# Substitutions in a minibinder against YbaQ

The starting design is a 94-residue minibinder that lays a β-sheet against YbaQ, a putative bacterial HTH-type transcriptional regulator.

Target sequence: MTTIKWPHPGEVLLEDFLKPMAISQYRLAHEIGVVPRRINEIVKGQRAITADTALRLGIFFGTGAESWMNLQSDYELRQAKLKITKILSSIRTFDQIIA

Starting binder: SLEEKAEKLAKILEERYGIERVPLNFYLTNDDPPPLTIKLIRNKETGETLLFVDVGLPGEGDEPNYVIIVIQVEDDPELIEEIKELVREIFTSN

In silico complex, binder last:
């Protein structure tokens, strides 16, 4: 059993889909109509899964686009949180100001 | 809890069917939890077969409320149906 919390979406694509299904990054790029560099950058965590890519992956794998978008959204929020933690702690809630 | 249910599934898959690699990918989303989704994914060229499981359970705070489980299985229809029923049983009980 391997438990992964807060996975990188490119890691999920590579480790849970491409490798077990014996599909190369080049073959995936060809089948979904994108350049291979896009897939390579996504897998390496250097490029976000956009809505465009999520739709293409969702059709190709039969998963739908939403799972890919949710993984990406969670990753982006988490990364942003780490980057601006100090600023976030200084923001007062609307309730703290108006009430 | 979602984590407890997912870990229970992974243990049963290992003990009953010898399936050792069961990645449990937990994440958090703002959307309403989707119902349990179980999809069979086949590479017809190689015979490689995956069961894709996507399920949410309402949670609190920063705890994960979604899990993606991608189970590599033999392309055996009876086994696949048994595993699907196990997944439904675990994630729709209580």
């Amino acid at each position: 059993m391997t438990t992964i919390k807060w996975p990188h979406p490119g890691e999920v694509l590579l480790e849970d889909f491409l490798k077990p299904m014996a599909i190369s990054q080049y073959r995936l790029a060809h089948e979904i109509g994108v350049v291979p560099r896009r897939i390579n950058e996504i897998v390496k965590g250097q490029r976000a899964i956009t809505a465009d890519t999520a739709l293409r992956l969702g059709i190709f794998f039969g998963t739908g686009a939403e799972s890919w978008m949710n993984l990406q959204s969670d990753y982006e929020l988490r990364q942003a949180k780490l980057k601006i933690t100090k600023i976030l702690s200084s923001i007062r809630t609307f309730d703290q100001i108006i009430a | 809890s979602l984590e407890e249910k997912a870990e229970k599934l992974a243990k049963i898959l290992e003990e009953r069917y010898g399936i050792e690699r069961v990645p449990l990918n937990f994440y958090l989303t703002n959307d309403d939890p989707p119902p349990l989704t179980i999809k069979l994914i086949r590479n017809k060229e190689t015979g490689e077969t995956l069961l894709f499981v996507d399920v949410g359970l309402p949670g609190e705070g920063d705890e994960p409320n979604y899990v993606i489980i991608v189970i590599q299985v033999e392309d055996d229809p009876e086994l696949i149906e048994e595993i699907k029923e196990l997944v439904r049983e675990i994630f729709t009980s209580n």

All structures and outcomes here are computed predictions, and none comes from an experiment.

The binder's first strand pairs with the target's N-terminal strand, with L24 and F26 making backbone hydrogen bonds to target T2, I4 and W6. On the sheet's face, I41, L50, F52, I68 and V70 cover a hydrophobic surface that includes target F17, M21, F61 and L71. The first helix reaches target M1 and K5.

Each trial is built on and compared with the incumbent, the best design so far. Target residues are labelled as such, and all others belong to the binder.

## Trial 1: Y66E

Y66E gives a large predicted loss. The tyrosine, on strand 4, only grazes target N70, yet with glutamate the binder cannot be placed reliably. So faint a contact does not explain the result.

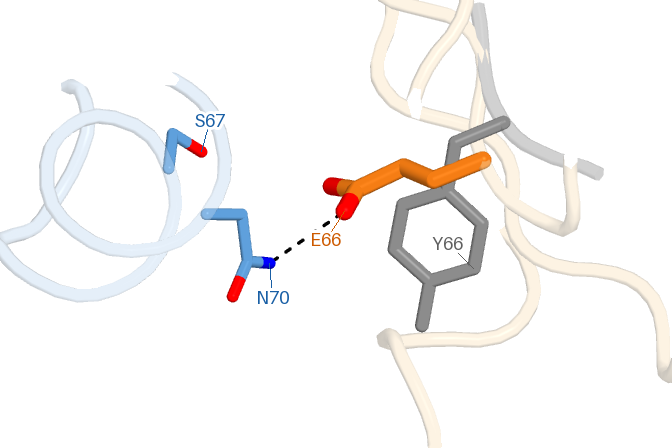
Y66E beside target S67 and N70, with the old side chain gray, the new one orange and target residues blue. In every panel, a dashed line is a polar contact in that particular model; the text goes by what most predictions agree on, which may be fewer bonds.

## Trial 2: D31G

D31G is expected to help, and the variant becomes the incumbent. Both residues merely brush target N70 from a loop. Elsewhere, F26 gains a backbone hydrogen bond with target T2 and Y27 reaches target I4, while E20 and R21 lose their bonds to the target. Glycine's flexibility may let the preceding strand settle differently.

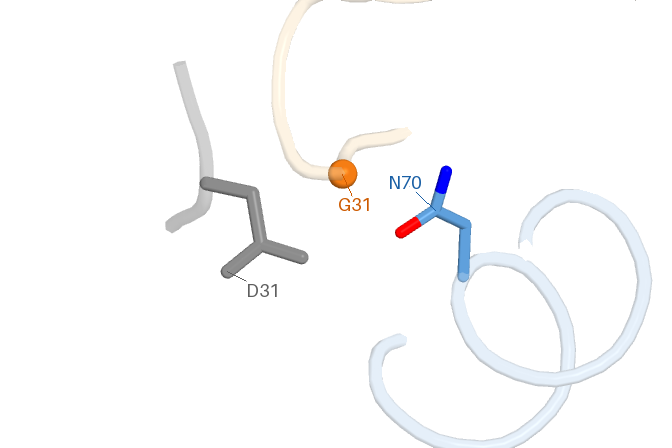
D31G near target N70, with the old binder overlaid on the new pose.

## Trial 3: Y66E

With G31 in place, Y66E brings a predicted gain and is kept. Here the tyrosine hydrogen-bonds to target S67 and rests against target N70, whereas glutamate only skims the latter. The binder shifts, recovering the salt bridge from R21 to target D16 and the contact of E7 with target M1. The benefit may come from that repositioning. Evidently a substitution's outcome can reverse when the background changes by one residue.

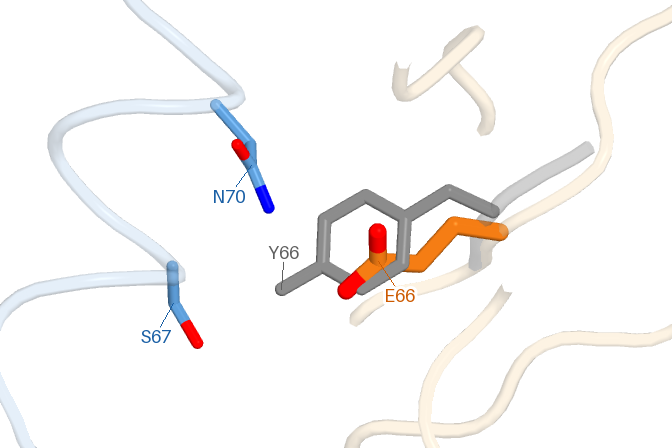
Y66E with target S67 and N70.

## Trial 4: E7R and I41A

Together, E7R and I41A are expected to hurt badly. In the incumbent, E7 on helix 1 touches target M1 and I41 on strand 2 meets target F61, but the variant has no dependable placement. Alanine could leave a hydrophobic gap, though its effect cannot be separated from the charge reversal.

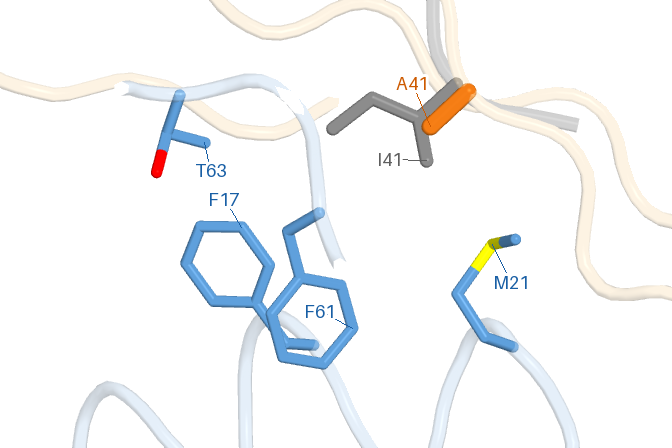
I41A overlaid on the earlier pose, with target F17, M21, F61 and T63.

## Trial 5: I68E

A large predicted loss follows from I68E. The isoleucine on strand 4 sits against target L71, and with glutamate no convincing complex forms. The likely cause is the cost of burying a carboxylate against a leucine, which cannot replace the water it sheds.

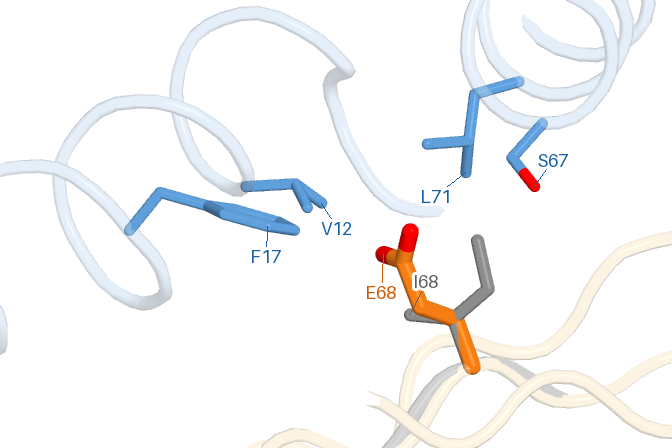
I68E overlaid on the earlier pose, with target V12, F17, S67 and L71.

## Trial 6: F26A and T29L

F26A with T29L yields a predicted gain, and both strand 1 substitutions are carried forward. F26 lies over target T3 and K5, its backbone paired with target I4 and W6, whereas A26 pairs with target T2 and I4. T29 hydrogen-bonds to target N70, while L29 spreads across target N70, L71 and D74.

In effect, the strand slides by two residues. L28 inherits the contacts of F26, and Y27 now nestles among target I4, P7 and V12. This register plausibly fits the nonpolar surface better, but neither substitution can be credited alone.

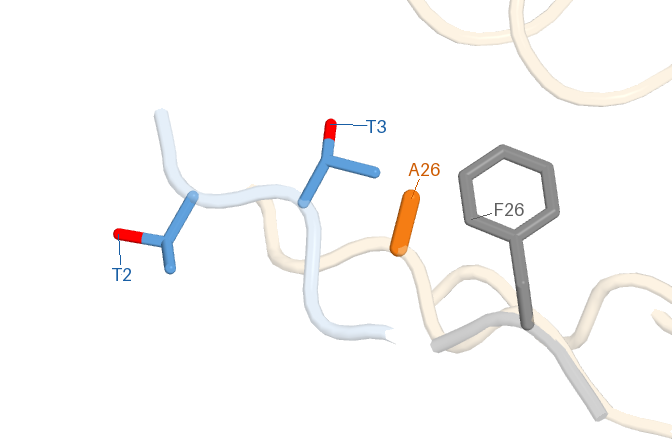
F26A near target T2 and T3, with the old binder overlaid on the new pose.

## Trial 7: N30P

N30P is expected to hurt severely. N30, just past strand 1, leans on target W6 and makes a backbone hydrogen bond to target D74. Proline holds no lasting contact, the binder moves, and A26 loses its strand pairing. Proline's rigid ring and missing amide hydrogen probably suit this loop poorly.

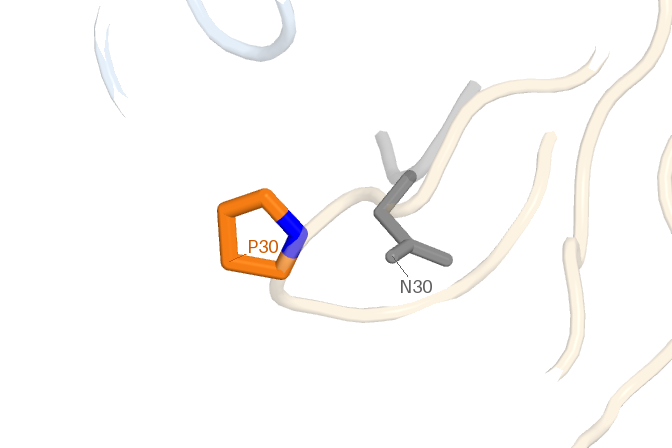
N30P with the old binder overlaid on the new pose and no target residue near enough to draw.

## Trial 8: T37K

T37K leaves the prediction essentially unchanged. The threonine on strand 2 has no persistent partner, while lysine hydrogen-bonds to target S67 and the backbone of target T63. N30 also loses contact with target W6. The new bonds may only repay the cost of desolvating and ordering a flexible side chain.

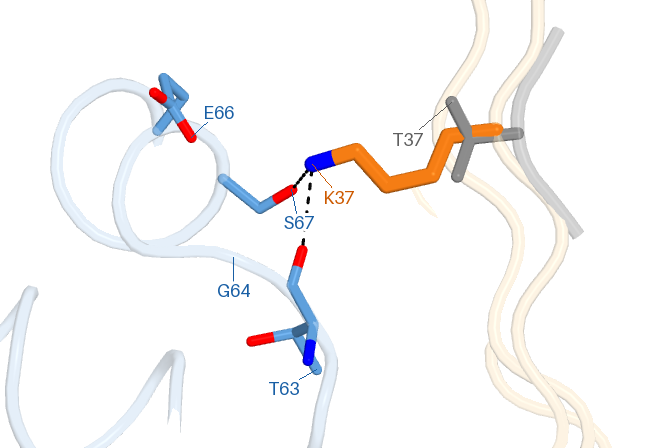
T37K with target T63, G64, E66 and S67.

## Trial 9: A10G

A10G is expected neither to help nor to hurt. The alanine on helix 1 rests on target M1, which glycine hardly reaches, so this small contact appears dispensable.

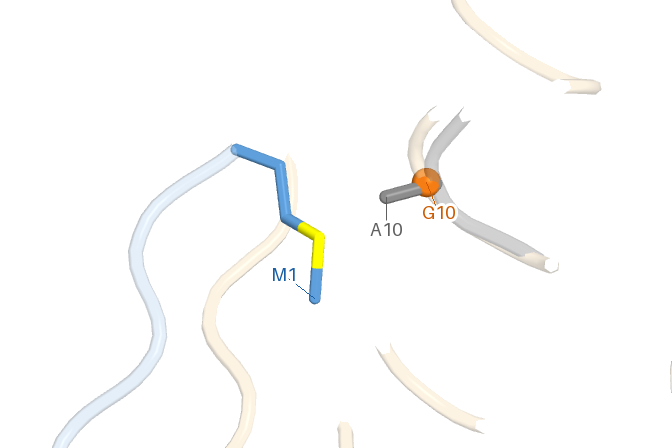
A10G beside target M1.

## Trial 10: N30S

N30S produces a predicted loss. Serine keeps the backbone bond to target D74 but gives up target W6, a contact that T37K sheds without penalty. The wider rearrangement may matter more: A26 trades its backbone bond with target T2 for one with target K5, and E3 loses its salt bridge to that lysine.

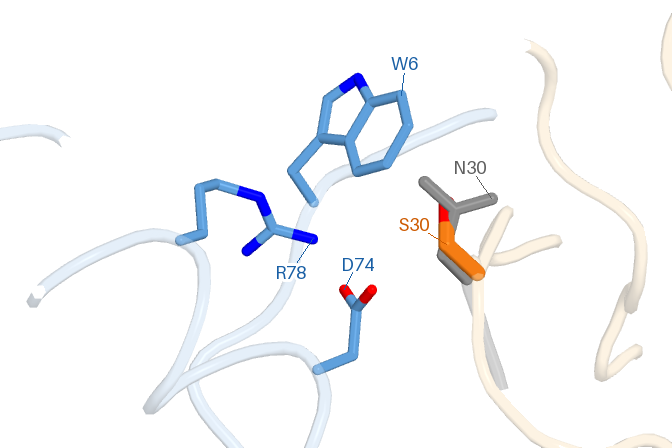
N30S with target W6, D74 and R78.

## Trial 11: E48H

E48H makes no appreciable predicted difference. Both side chains lie against target M21 from strand 3, which suggests that this contact does not need a negative charge.

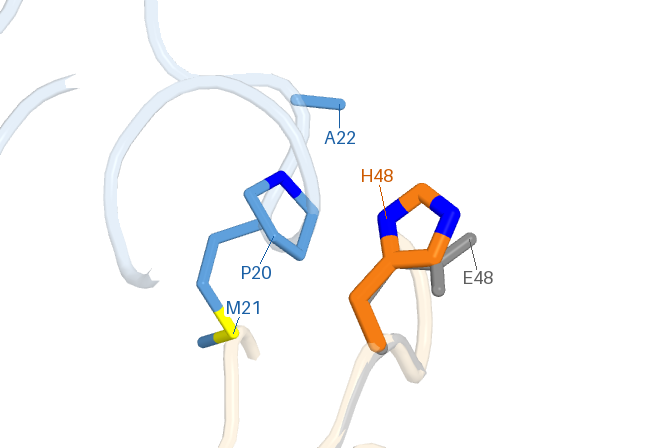
E48H with target P20, M21 and A22.

## Trial 12: N43E and I68T

Combining N43E and I68T causes a large predicted loss. In the incumbent, N43 on strand 2 hydrogen-bonds to the backbone of target M21 and I68 covers target L71, but the variant cannot be positioned with any certainty. Glutamate cannot donate a hydrogen bond as asparagine does, and threonine is smaller and more polar than isoleucine. Either or both could be responsible.

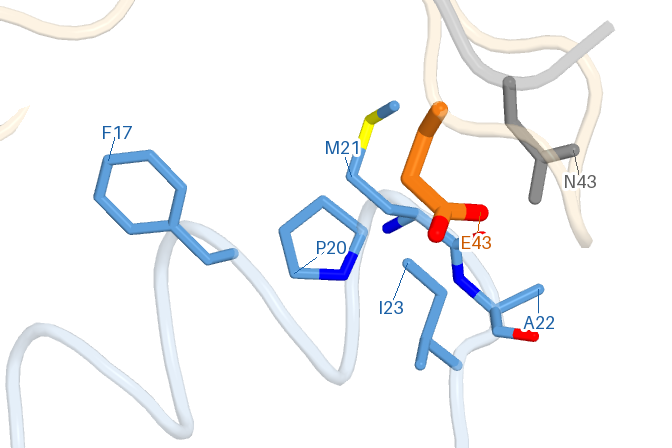
N43E overlaid on the earlier pose, with target F17, P20, M21, A22 and I23.

## Trial 13: Y27R

Y27R is expected to hurt greatly. The tyrosine on strand 1 fits among target I4, P7, V12 and D16 and hydrogen-bonds to that aspartate. Arginine might seem a natural partner for the acid, but it lies along target N70, L71 and D74 instead, bonding to the backbone of target S67. The vacated site apparently prefers an aromatic ring with a polar tip.

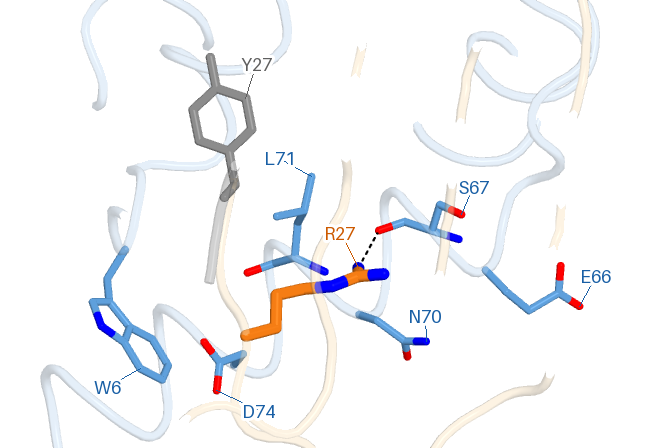
Y27R with target W6, E66, S67, N70, L71 and D74, the old binder overlaid on the new pose.

## Trial 14: L50I

The prediction holds level with L50I. Either isomer reaches target F17 and M21 from strand 3, and I41 picks up a contact with that methionine. Position 50 seems to tolerate different branching when size and hydrophobicity are preserved.

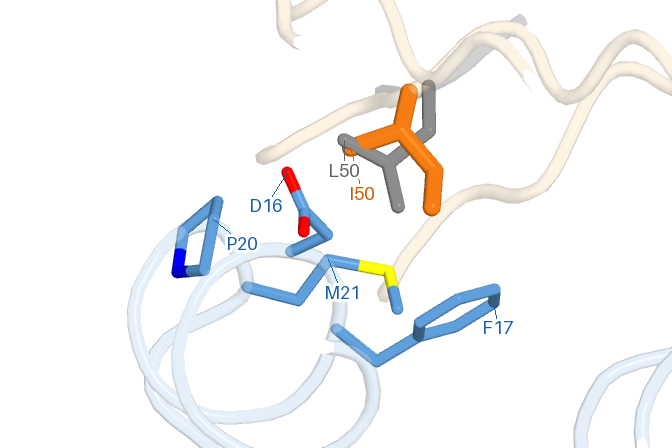
L50I with target D16, F17, P20 and M21.

## Trial 15: N25K

N25K comes out as a predicted loss. The asparagine on strand 1 sits against target D16 and hydrogen-bonds to it. Lysine forms a salt bridge instead, while V70 loses contact with target F17. A short, closely fitted side chain may be worth more here than a complementary charge.

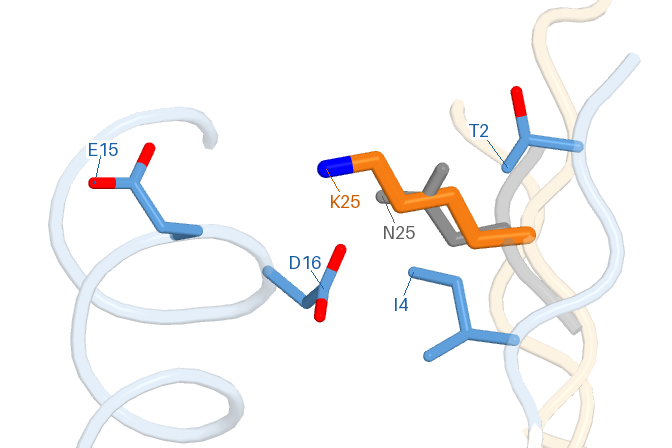
N25K with target T2, I4, E15 and D16.

## Trial 16: I41L

I41L is expected to hurt. Leucine keeps target F61 and adds target F17, but A26 switches its backbone bond from target T2 to T3, and helix 1 loses contacts with target M1 and K5. The altered shape at position 41 may disturb strand pairing some distance away.

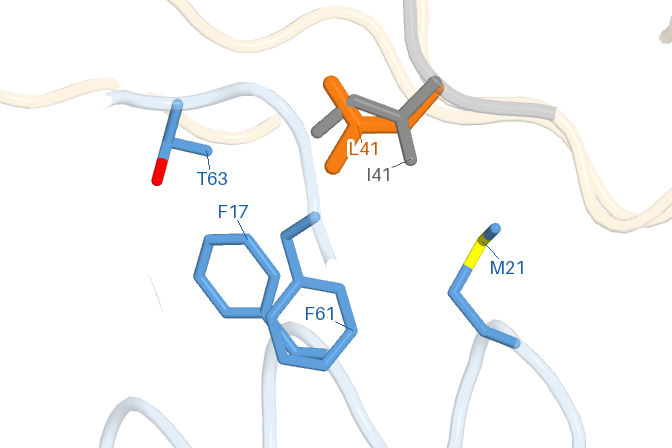
I41L with target F17, M21, F61 and T63.

## Trial 17: I19V

I19V is predicted to be neutral. This loop isoleucine has only a glancing contact with target M1, and valine has no consistent one, so there is probably little to lose.

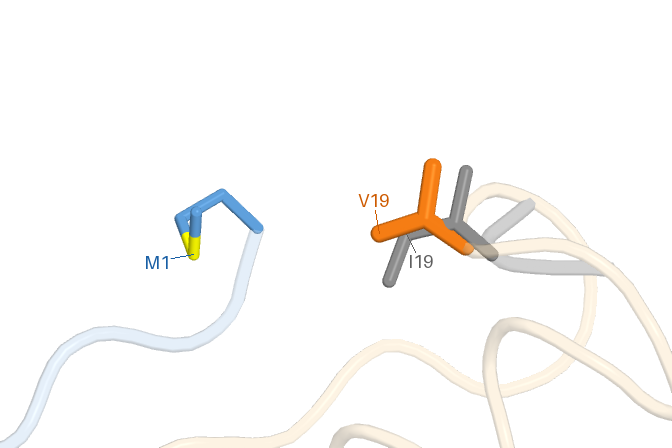
I19V near target M1.

## Trial 18: E3Y and I41L

E3Y plus I41L leads to a large predicted loss. On helix 1, the salt bridge from E3 to target K5 gives way to a tyrosine contact with target I4. L41 leaves target F61 and just grazes target M21, the binder shifts, and A26 loses its pairing. Since I41L alone costs less, E3Y appears to add damage in this background.

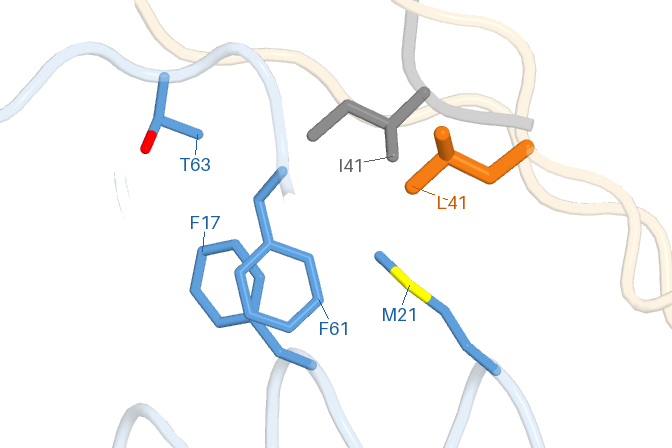
I41L in the double variant, with target F17, M21, F61 and T63.

## Trial 19: I41N

I41N is expected to hurt substantially. Asparagine retains the contact with target F61, hydrogen-bonds to its backbone and also reaches target M21, while N30 and P64 both lose target W6. The added bond probably cannot compensate for placing a polar amide in a hydrophobic patch.

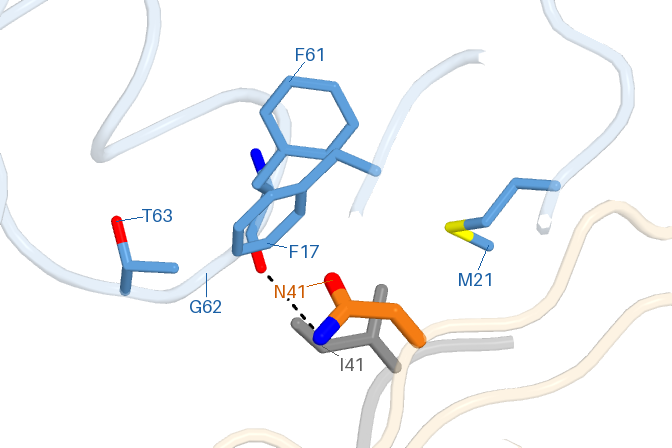
I41N with target F17, M21, F61, G62 and T63.

## The final design: F26A, T29L, D31G and Y66E

The best design is the incumbent from trial 6. It shows a large predicted gain over the start, and its interface is modelled with confidence.

Final binder: SLEEKAEKLAKILEERYGIERVPLNAYLLNGDPPPLTIKLIRNKETGETLLFVDVGLPGEGDEPNEVIIVIQVEDDPELIEEIKELVREIFTSN

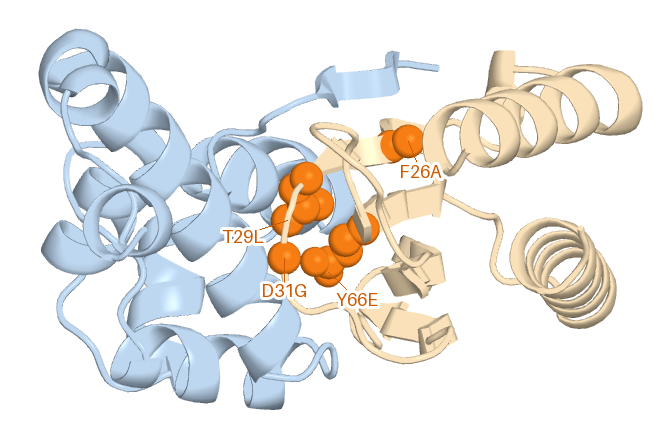
The final complex, with the target pale blue, the binder pale orange and side chains that differ from the start as orange spheres.

## What YbaQ wants from a binder

The predictions favor an edge strand whose residues 24, 26 and 28 pair with the backbone of target T2, I4 and W6. The preferred arrangement combines a small A26 with a hydrophobic L29 against target L71. It places a short, polar N25 at target D16 and an aromatic Y27 among target I4, P7 and V12. The following loop does best with N30 and a flexible G31, and E66 beside target N70 is favored only once that glycine is present.

On the sheet's face, the predictions favor hydrophobic cover for target F17, M21, F61 and L71: isoleucine at 41 and 68, and leucine or isoleucine at 50. F52 and V70 share this surface but are untested. E3 is worth keeping opposite target K5, while positions 10, 19, 37 and 48 tolerate the substitutions tried.

The changes to avoid are polar or charged residues at 41 and 68, even leucine at 41, lysine at 25, arginine at 27, and proline or serine at 30. An extra hydrogen bond or salt bridge is not expected to make up for disturbed strand pairing or a poorer hydrophobic fit.